# Nanobody variants against an Acer pentacotripeptide-repeat protein

The target was the pentacotripeptide-repeat region of a PRORP domain-containing protein from Acer.

Target sequence: MTEKGLIPETNSYTSLIAGFSRIGEMKKAWKLFNEMQWRGCSPNAVTYTCVIDGFCKLQLMDIARSLVDEMNRNNITPDVVTYNTLMAWYQRLGDFEKAHNLFIEMKKSGILPDDIICRTLGLHAGENN

Starting nanobody, numbered sequentially along its chain: DVQLVESGGGLVQAGGSLRLSCAASGFTYDGSVEYWGRQAPGKGREWVSGIDEDDGSTAYASSVKGRFTISRDNAKNTLYLQMNNLKPEDTALYYCVKREVRIRGSGGKSRILEYWGQGTQVTVSS

Here is the predicted structure of the unmutated complex.
């Protein structure tokens, strides 16, 4: 059955999207991301982060940021992985101001950055003591 | 910019047929997704049908499967919806939607864009 009972679950879509995003096939990842929504299978934070990372690899940082805004509009809370993905890419691309602004945004949202991203930004996990 | 113009709506008796068109004009970025939606009076928007531009595969809401057929003419950049065996519950404003990633050249900001047609009214009388 192609419509009911056979619609892939969010985890199945996310796995395919992650695979295409990893290899830079963002046209396919984007198509699946929109298809899942059409079919009533809502993306979650992991799904969004996969698409965000894929667009970051293409250096389409404006698109990646727009997807974070879309997450919030759709009441899907960005998590630590979402923020770390964006911060790491901003840092890699030399946009240190945006990476720092995301770090501030993350802390204001009550999400603690992991040790890897703190080290990347020149921060220590206990610095706020 | 992309503009979407729907046509082909109207008043039809139950059991009748209509064919809707959605013509897209303007620049189209490769990587767009397109679908037909509808909105009945006092109801929320409902996804009706979509088509995969690359492999031509189609999908339908269960309420219209077997009665509606989506197709696309790439040369005319036009999306179609053939509606057969229409029922009063199909009465709605029918619209097409396109969602695209627009990549700007140097100096511009890349954006996710969503285009909506104004819609074409379909009214099915008993």
């Amino acid at each position: 059955m192609t419509e009911k009972g056979l619609i892939p679950e969010t985890n199945s879509y996310t796995s395919l999207i992650a695979g295409f995003s990893r290899i830079g096939e963002m046209k396919k990842a984007w198509k699946l991301f929109n298809e899942m929504q059409w079919r009533g299978c809502s993306p979650n934070a992991v799904t969004y982060t996969c698409v965000i990372d894929g667009f970051c690899k293409l250096q389409l940082m404006d698109i990646a940021r727009s997807l974070v805004d879309e997450m919030n509009r759709n009441n899907i809370t960005p998590d630590v992985v979402t923020y770390n993905t964006l911060m790491a890419w901003y840092q890699r691309l030399g946009d240190f101001e945006k990476a720092h602004n995301l770090f501030i945004e993350m802390k204001k949202s009550g999400i603690l950055p992991d040790d890897i991203i703190c080290r990347t930004l020149g921060l220590h996990a206990g610095e706020n003591n | 910019d992309v503009q979407l113009v729907e046509s082909g709506g109207g008043l039809v008796q139950a059991g009748g047929s209509l064919r809707l068109s959605c013509a897209a004009s303007g620049f189209t970025y490769d990587g767009s997704v397109e679908y037909w939606g509808r909105q009945a009076p006092g109801k929320g928007r409902e996804w009706v049908s979509g088509i995969d531009e690359d492999d031509g595969s189609t999908a339908y809401a269960s309420s219209v499967k077997g009665r509606f057929t989506i197709s696309r003419d790439n040369a005319k950049n036009t999306l179609y919806l053939q509606m057969n065996n229409l029922k009063p519950e199909d009465t709605a404003l029918y619209y097409c939607v396109k969602r695209e990633v627009r990549i700007r050249g140097s100096g511009g900001k890349s954006r996710i864009l969503e285009y909506w047609g104004q819609g074409t009214q379909v009214t099915v009388s008993s």

All structures and outcomes here are computed predictions, and real binding may differ.

## CDR3 and its neighbouring loops

The replacement R99N in the nanobody's CDR3 was predicted to be very harmful. R99 had lain against target W30, hydrogen-bonded to N34 and formed a salt bridge with E70. The variant could not be placed reliably on the target, perhaps because asparagine has neither arginine's reach nor its charge.

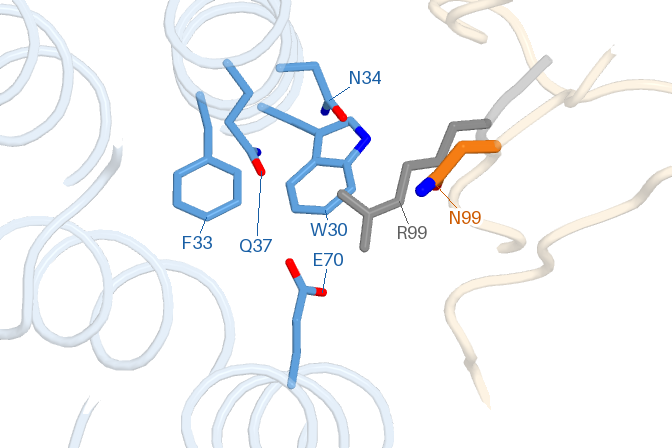
R99N near target W30, N34 and E70, with the old side chain in gray, the new one in orange and target residues in blue. These views use one predicted model apiece and draw its polar contacts as dashes; some don't hold up in repeat predictions, and the text doesn't count them.

D54E+R99Y, also made from the starting design, was likewise predicted to do great harm. Binder D54 in CDR2 had paired with target K27. Glutamate kept that negative charge, whereas tyrosine removed the positive charge facing target E70. No dependable pose emerged, and the two effects could not be separated.

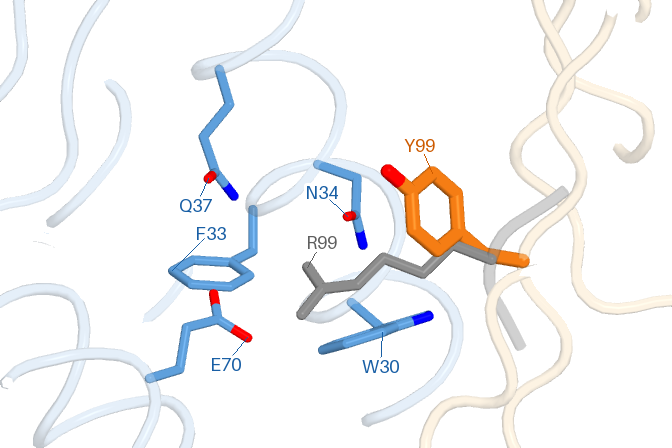
R99Y laid onto the earlier design's pose, near target W30, N34 and E70.

V101I+R111A was predicted to be harmless, with no gain. Isoleucine at binder 101 met the same hydrophobic target residues as valine: W30, F55 and I63. Binder 111 only grazed I63 as either arginine or alanine. The starting design remained the current lead.

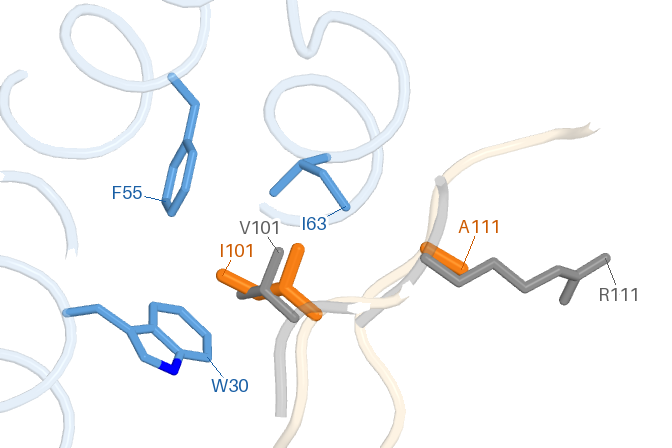
V101I+R111A with target W30, F55 and I63.

G31A+V101L was predicted to be helpful and became the current lead. In CDR1, binder G31 had made a backbone hydrogen bond to target W30, while alanine merely brushed K27 and W30. Binder L101 kept valine's partners, and D52 lost its packing against target K31. Leucine may have fitted the hydrophobic patch better, but the contacts showed no clear gain and neither replacement was tested alone.

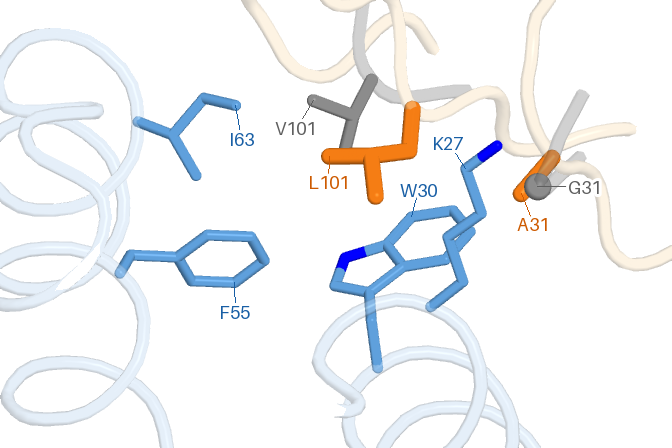
G31A+V101L with target K27, W30, F55 and I63.

R99H was predicted to be harmful. Histidine preserved the contact with target W30 and the hydrogen bond to N34, and binder V33 gained contact with target W38. The salt bridge to E70 disappeared, however, suggesting that arginine's long, charged side chain mattered.

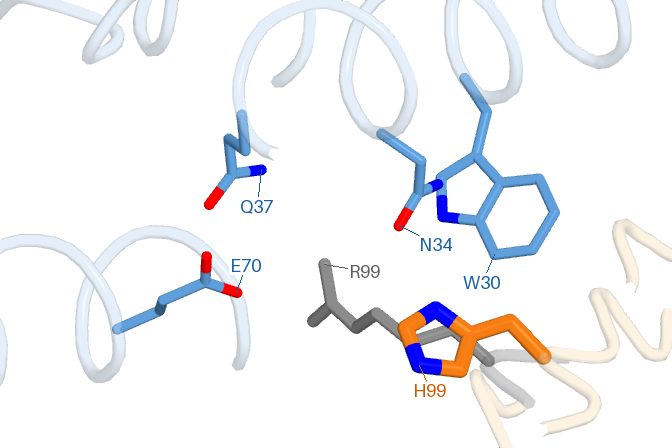
R99H with target W30, N34 and E70.

## CDR1, CDR2 and the surrounding contacts

The prediction for A31F was helpful, making it the current lead. Where alanine had hardly reached the target, phenylalanine nestled against M26, K27, W30 and F55, and the backbone hydrogen bond to W30 returned. Covering this largely nonpolar surface probably drove the gain. The pose also shifted: binder S110 gained a backbone hydrogen bond to target D62, and I112 reached S66. Binder D52 and D54 lost salt bridges to target K31, although D52 now rested against it.

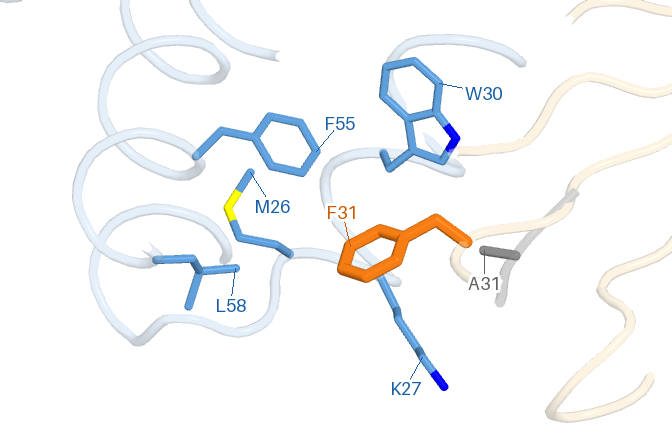
A31F with target M26, K27, W30 and F55.

G50D in CDR2 was predicted to be neutral and was not kept. Glycine had made no lasting contact. Aspartate formed a salt bridge with target R39 and both touched and hydrogen-bonded to W38, while binder D52 regained its bridge to target K31. The new carboxylate also sat near target E35, and that repulsion may have cancelled the gains.

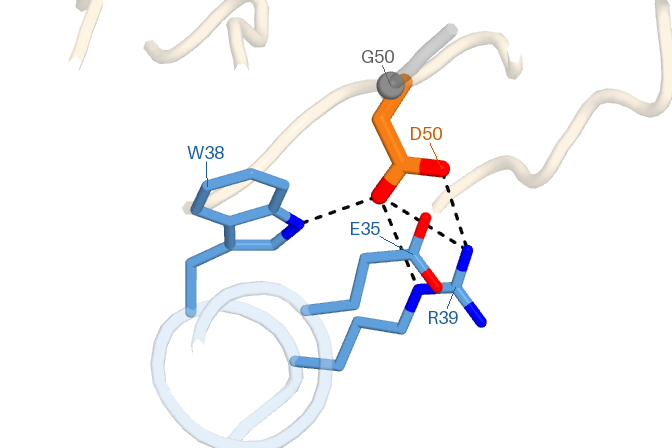
G50D with target E35, W38 and R39.

F31M was predicted to be harmful, so phenylalanine stayed. Methionine retained target M26, K27 and F55 and the backbone hydrogen bond, but no longer lay against W30. Binder D52 recovered its salt bridge to target K31. A flexible chain may have filled this site less well than a flat ring.

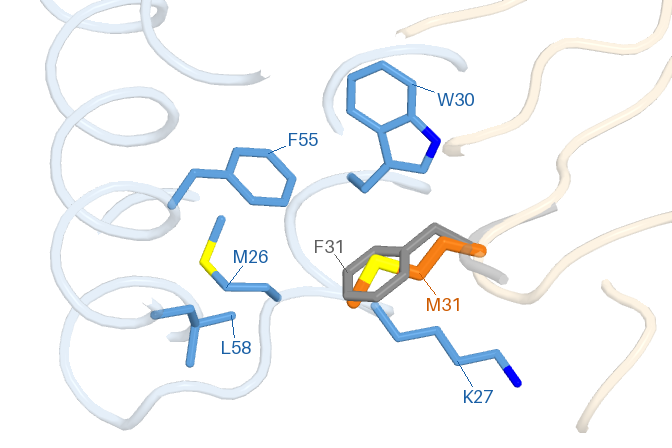
F31M with target M26, K27, W30 and F55.

For Y35E+I103W, the predicted harm was severe. Binder Y35 in CDR1 had rested against target W38, and I103 in CDR3 against L60. The pair swapped an aromatic contact for a charge and added considerable bulk beside L60. Either could explain why no trustworthy pose was found.

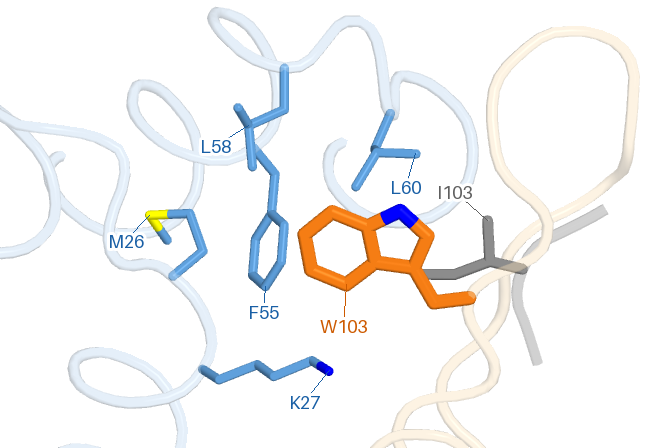
I103W near target F55, L58 and L60.

V33D was also predicted to be very harmful. Binder V33 had fitted against target K31, N34 and W38. Aspartate left K31 but kept the others and added a hydrogen bond to N34. Binder D52 and D54 gained salt bridges to target K31, while F31 lost its backbone bond to W30. The cost of burying a charge in valine's place probably outweighed the new polar contacts.

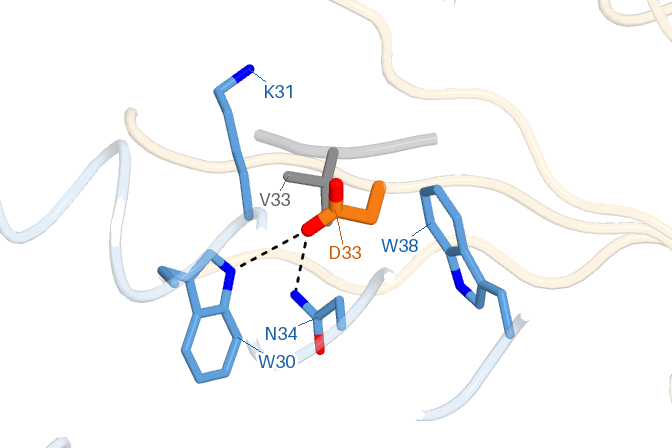
V33D with target W30, K31, N34 and W38.

## Charged positions around the central helix

R99Y, now made alone on the current lead, was predicted to be strongly harmful. Arginine's contacts with target W30, N34 and E70 gave way to an uncertain pose. Tyrosine was therefore damaging even without D54E, consistent with a need for positive charge here.

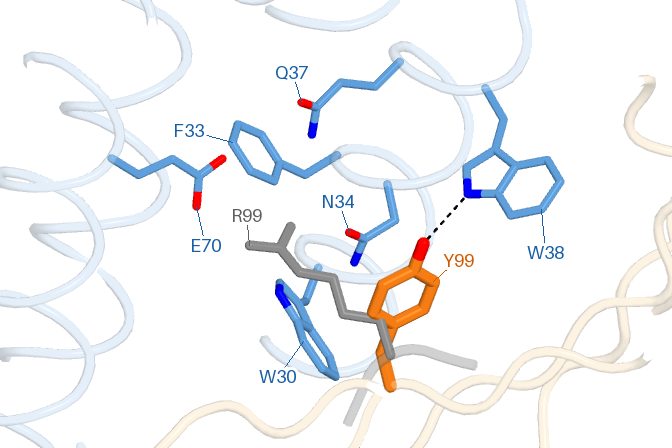
R99Y near target W30, N34 and E70.

G50D+E53V was predicted to be helpful, and both replacements entered the current lead. Binder D50 again touched target W38 and bridged to R39 while lying near E35, and D52 regained its bridge to target K31. Binder 53 had no stable target contact before or after. Since G50D alone had been neutral, E53V apparently contributed, though the contacts did not show how. Removing a negative charge from an acidic loop may have made D50 easier to accommodate.

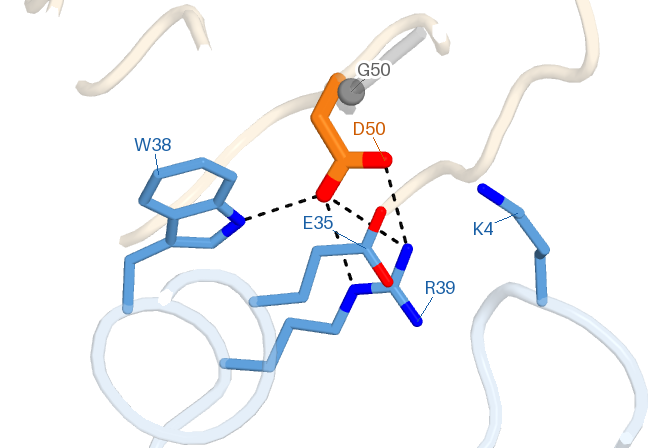
G50D with target E35, W38 and R39.

G105S+K109P in CDR3 came out as harmless in the prediction, leaving the current lead unchanged. Binder 105 stayed clear of the target, and proline at 109 touched target D62 as lysine had. That contact did not seem to need a positive charge.

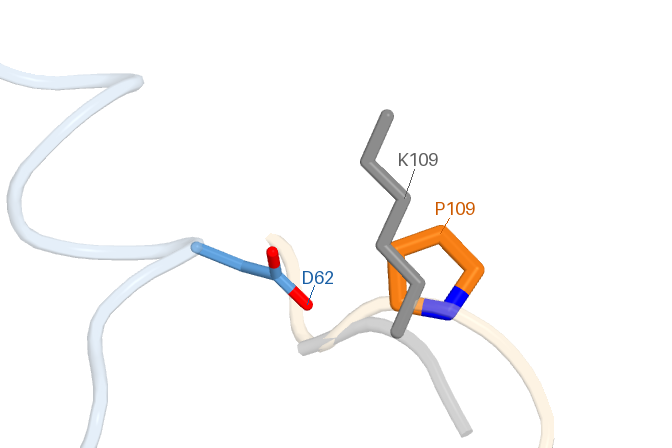
K109P beside target D62.

R99L+K109R was predicted to be highly harmful. Leucine lay against target W30, N34 and W38 but lost the hydrogen bond to N34 and the bridge to E70. Binder R109 only skimmed target D62, and F31 lost its hold on M26 and W30, including the backbone bond. Earlier results made R99L the likelier cause, although it was not isolated.

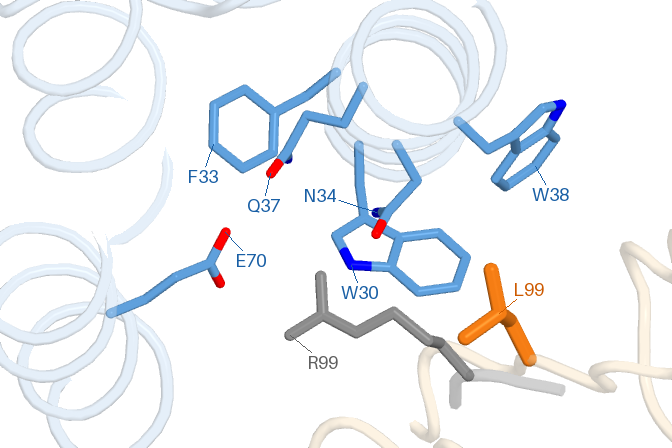
R99L with target W30, N34, W38 and E70.

## The hydrophobic patch and the CDR2 edge

Harm was predicted for F31M+R111P. This time methionine kept all of phenylalanine's partners. Proline at binder 111 pressed against target D62, I63 and S66, where arginine had only grazed I63, and framework W47 reached target I7. However, binder S110 and I112 both left I63, and S110 lost its backbone bond to D62. Proline may have distorted CDR3, but F31M had already been unfavorable alone.

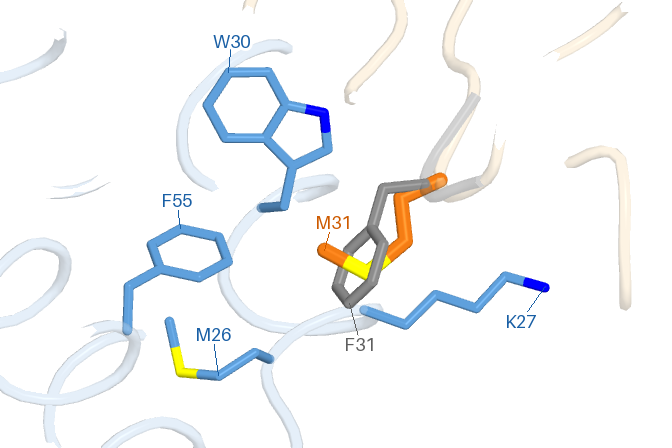
F31M with target M26, K27, W30 and F55.

L101S+I103N was predicted to be very harmful. Serine at binder 101 kept only target I63, giving up W30 and F55. Asparagine at 103 lost target L60, which binder F31 now touched instead. Together, the smaller or more polar side chains probably left the hydrophobic patch poorly covered.

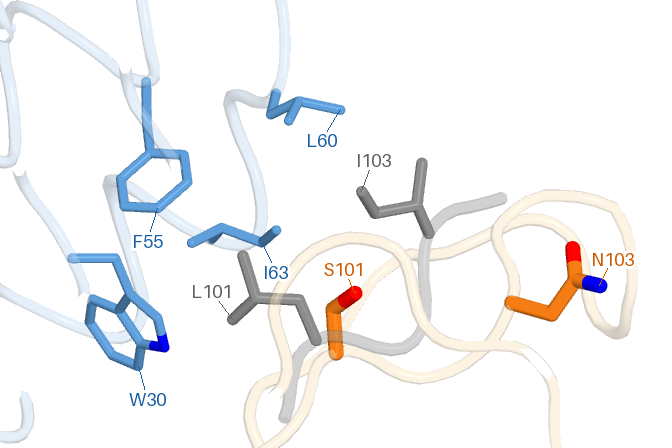
L101S+I103N with target W30, F55, L60 and I63.

D52E was predicted to make no real difference and was not adopted. Glutamate still leaned against target K31 but lacked aspartate's salt bridge, suggesting that this charge pair contributed little.

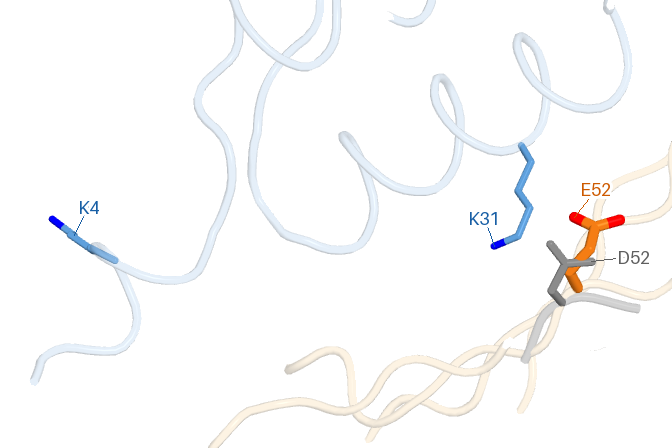
D52E with target K4 and K31.

F31I+D50W was predicted to do substantial harm. Isoleucine kept target K27 and W30 but lost M26, F55 and the backbone hydrogen bond. Tryptophan at binder 50 touched target W38, shedding both the repulsion from E35 and the bridge to R39. Binder V33 reached W30 and D54 paired with target K31, while I112 lost S66. Poorer filling at binder 31, added bulk at 50, or both could have been responsible.

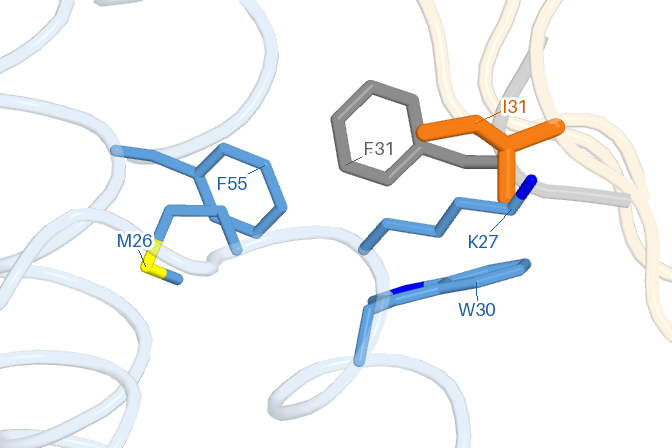
F31I with target M26, K27, W30 and F55.

## The whole interface

The best design carried G31F+G50D+E53V+V101L. It was predicted to be far better than the start, with a confidently modelled interface.

Final sequence: DVQLVESGGGLVQAGGSLRLSCAASGFTYDFSVEYWGRQAPGKGREWVSDIDVDDGSTAYASSVKGRFTISRDNAKNTLYLQMNNLKPEDTALYYCVKRELRIRGSGGKSRILEYWGQGTQVTVSS

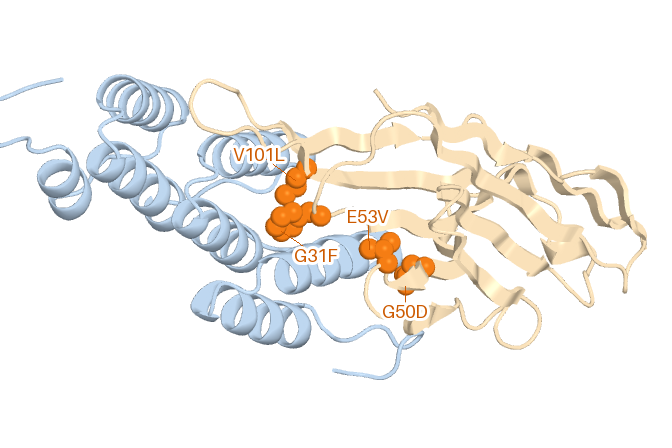
The final complex, with the target in pale blue, the binder in pale orange and side chains that differ from the start as orange spheres.

The predictions favor a binder that surrounds target W30 and covers the hydrophobic surface beside it. Phenylalanine was the best residue tried at binder 31, reaching target M26, K27, W30 and F55. Aliphatic side chains at binder 101, 103 and 112 cover target F55, L60, I63 and L67 between them. Arginine at binder 99 joins contact with W30 to a hydrogen bond with N34 and a salt bridge with E70, and every variant that replaced it fared worse.

Around target W38, the favored arrangement keeps binder V33, Y35 and W47, with D50 facing target R39 and accompanied by V53. Binder 52, 105 and 109 appear more tolerant, and 111 accepted alanine.

The predictions argue against removing the charge at binder 99, introducing one at 33, giving up the ring at 31, or making 101 and 103 polar together. Added salt bridges to target K31 did not rescue variants that disturbed these central positions.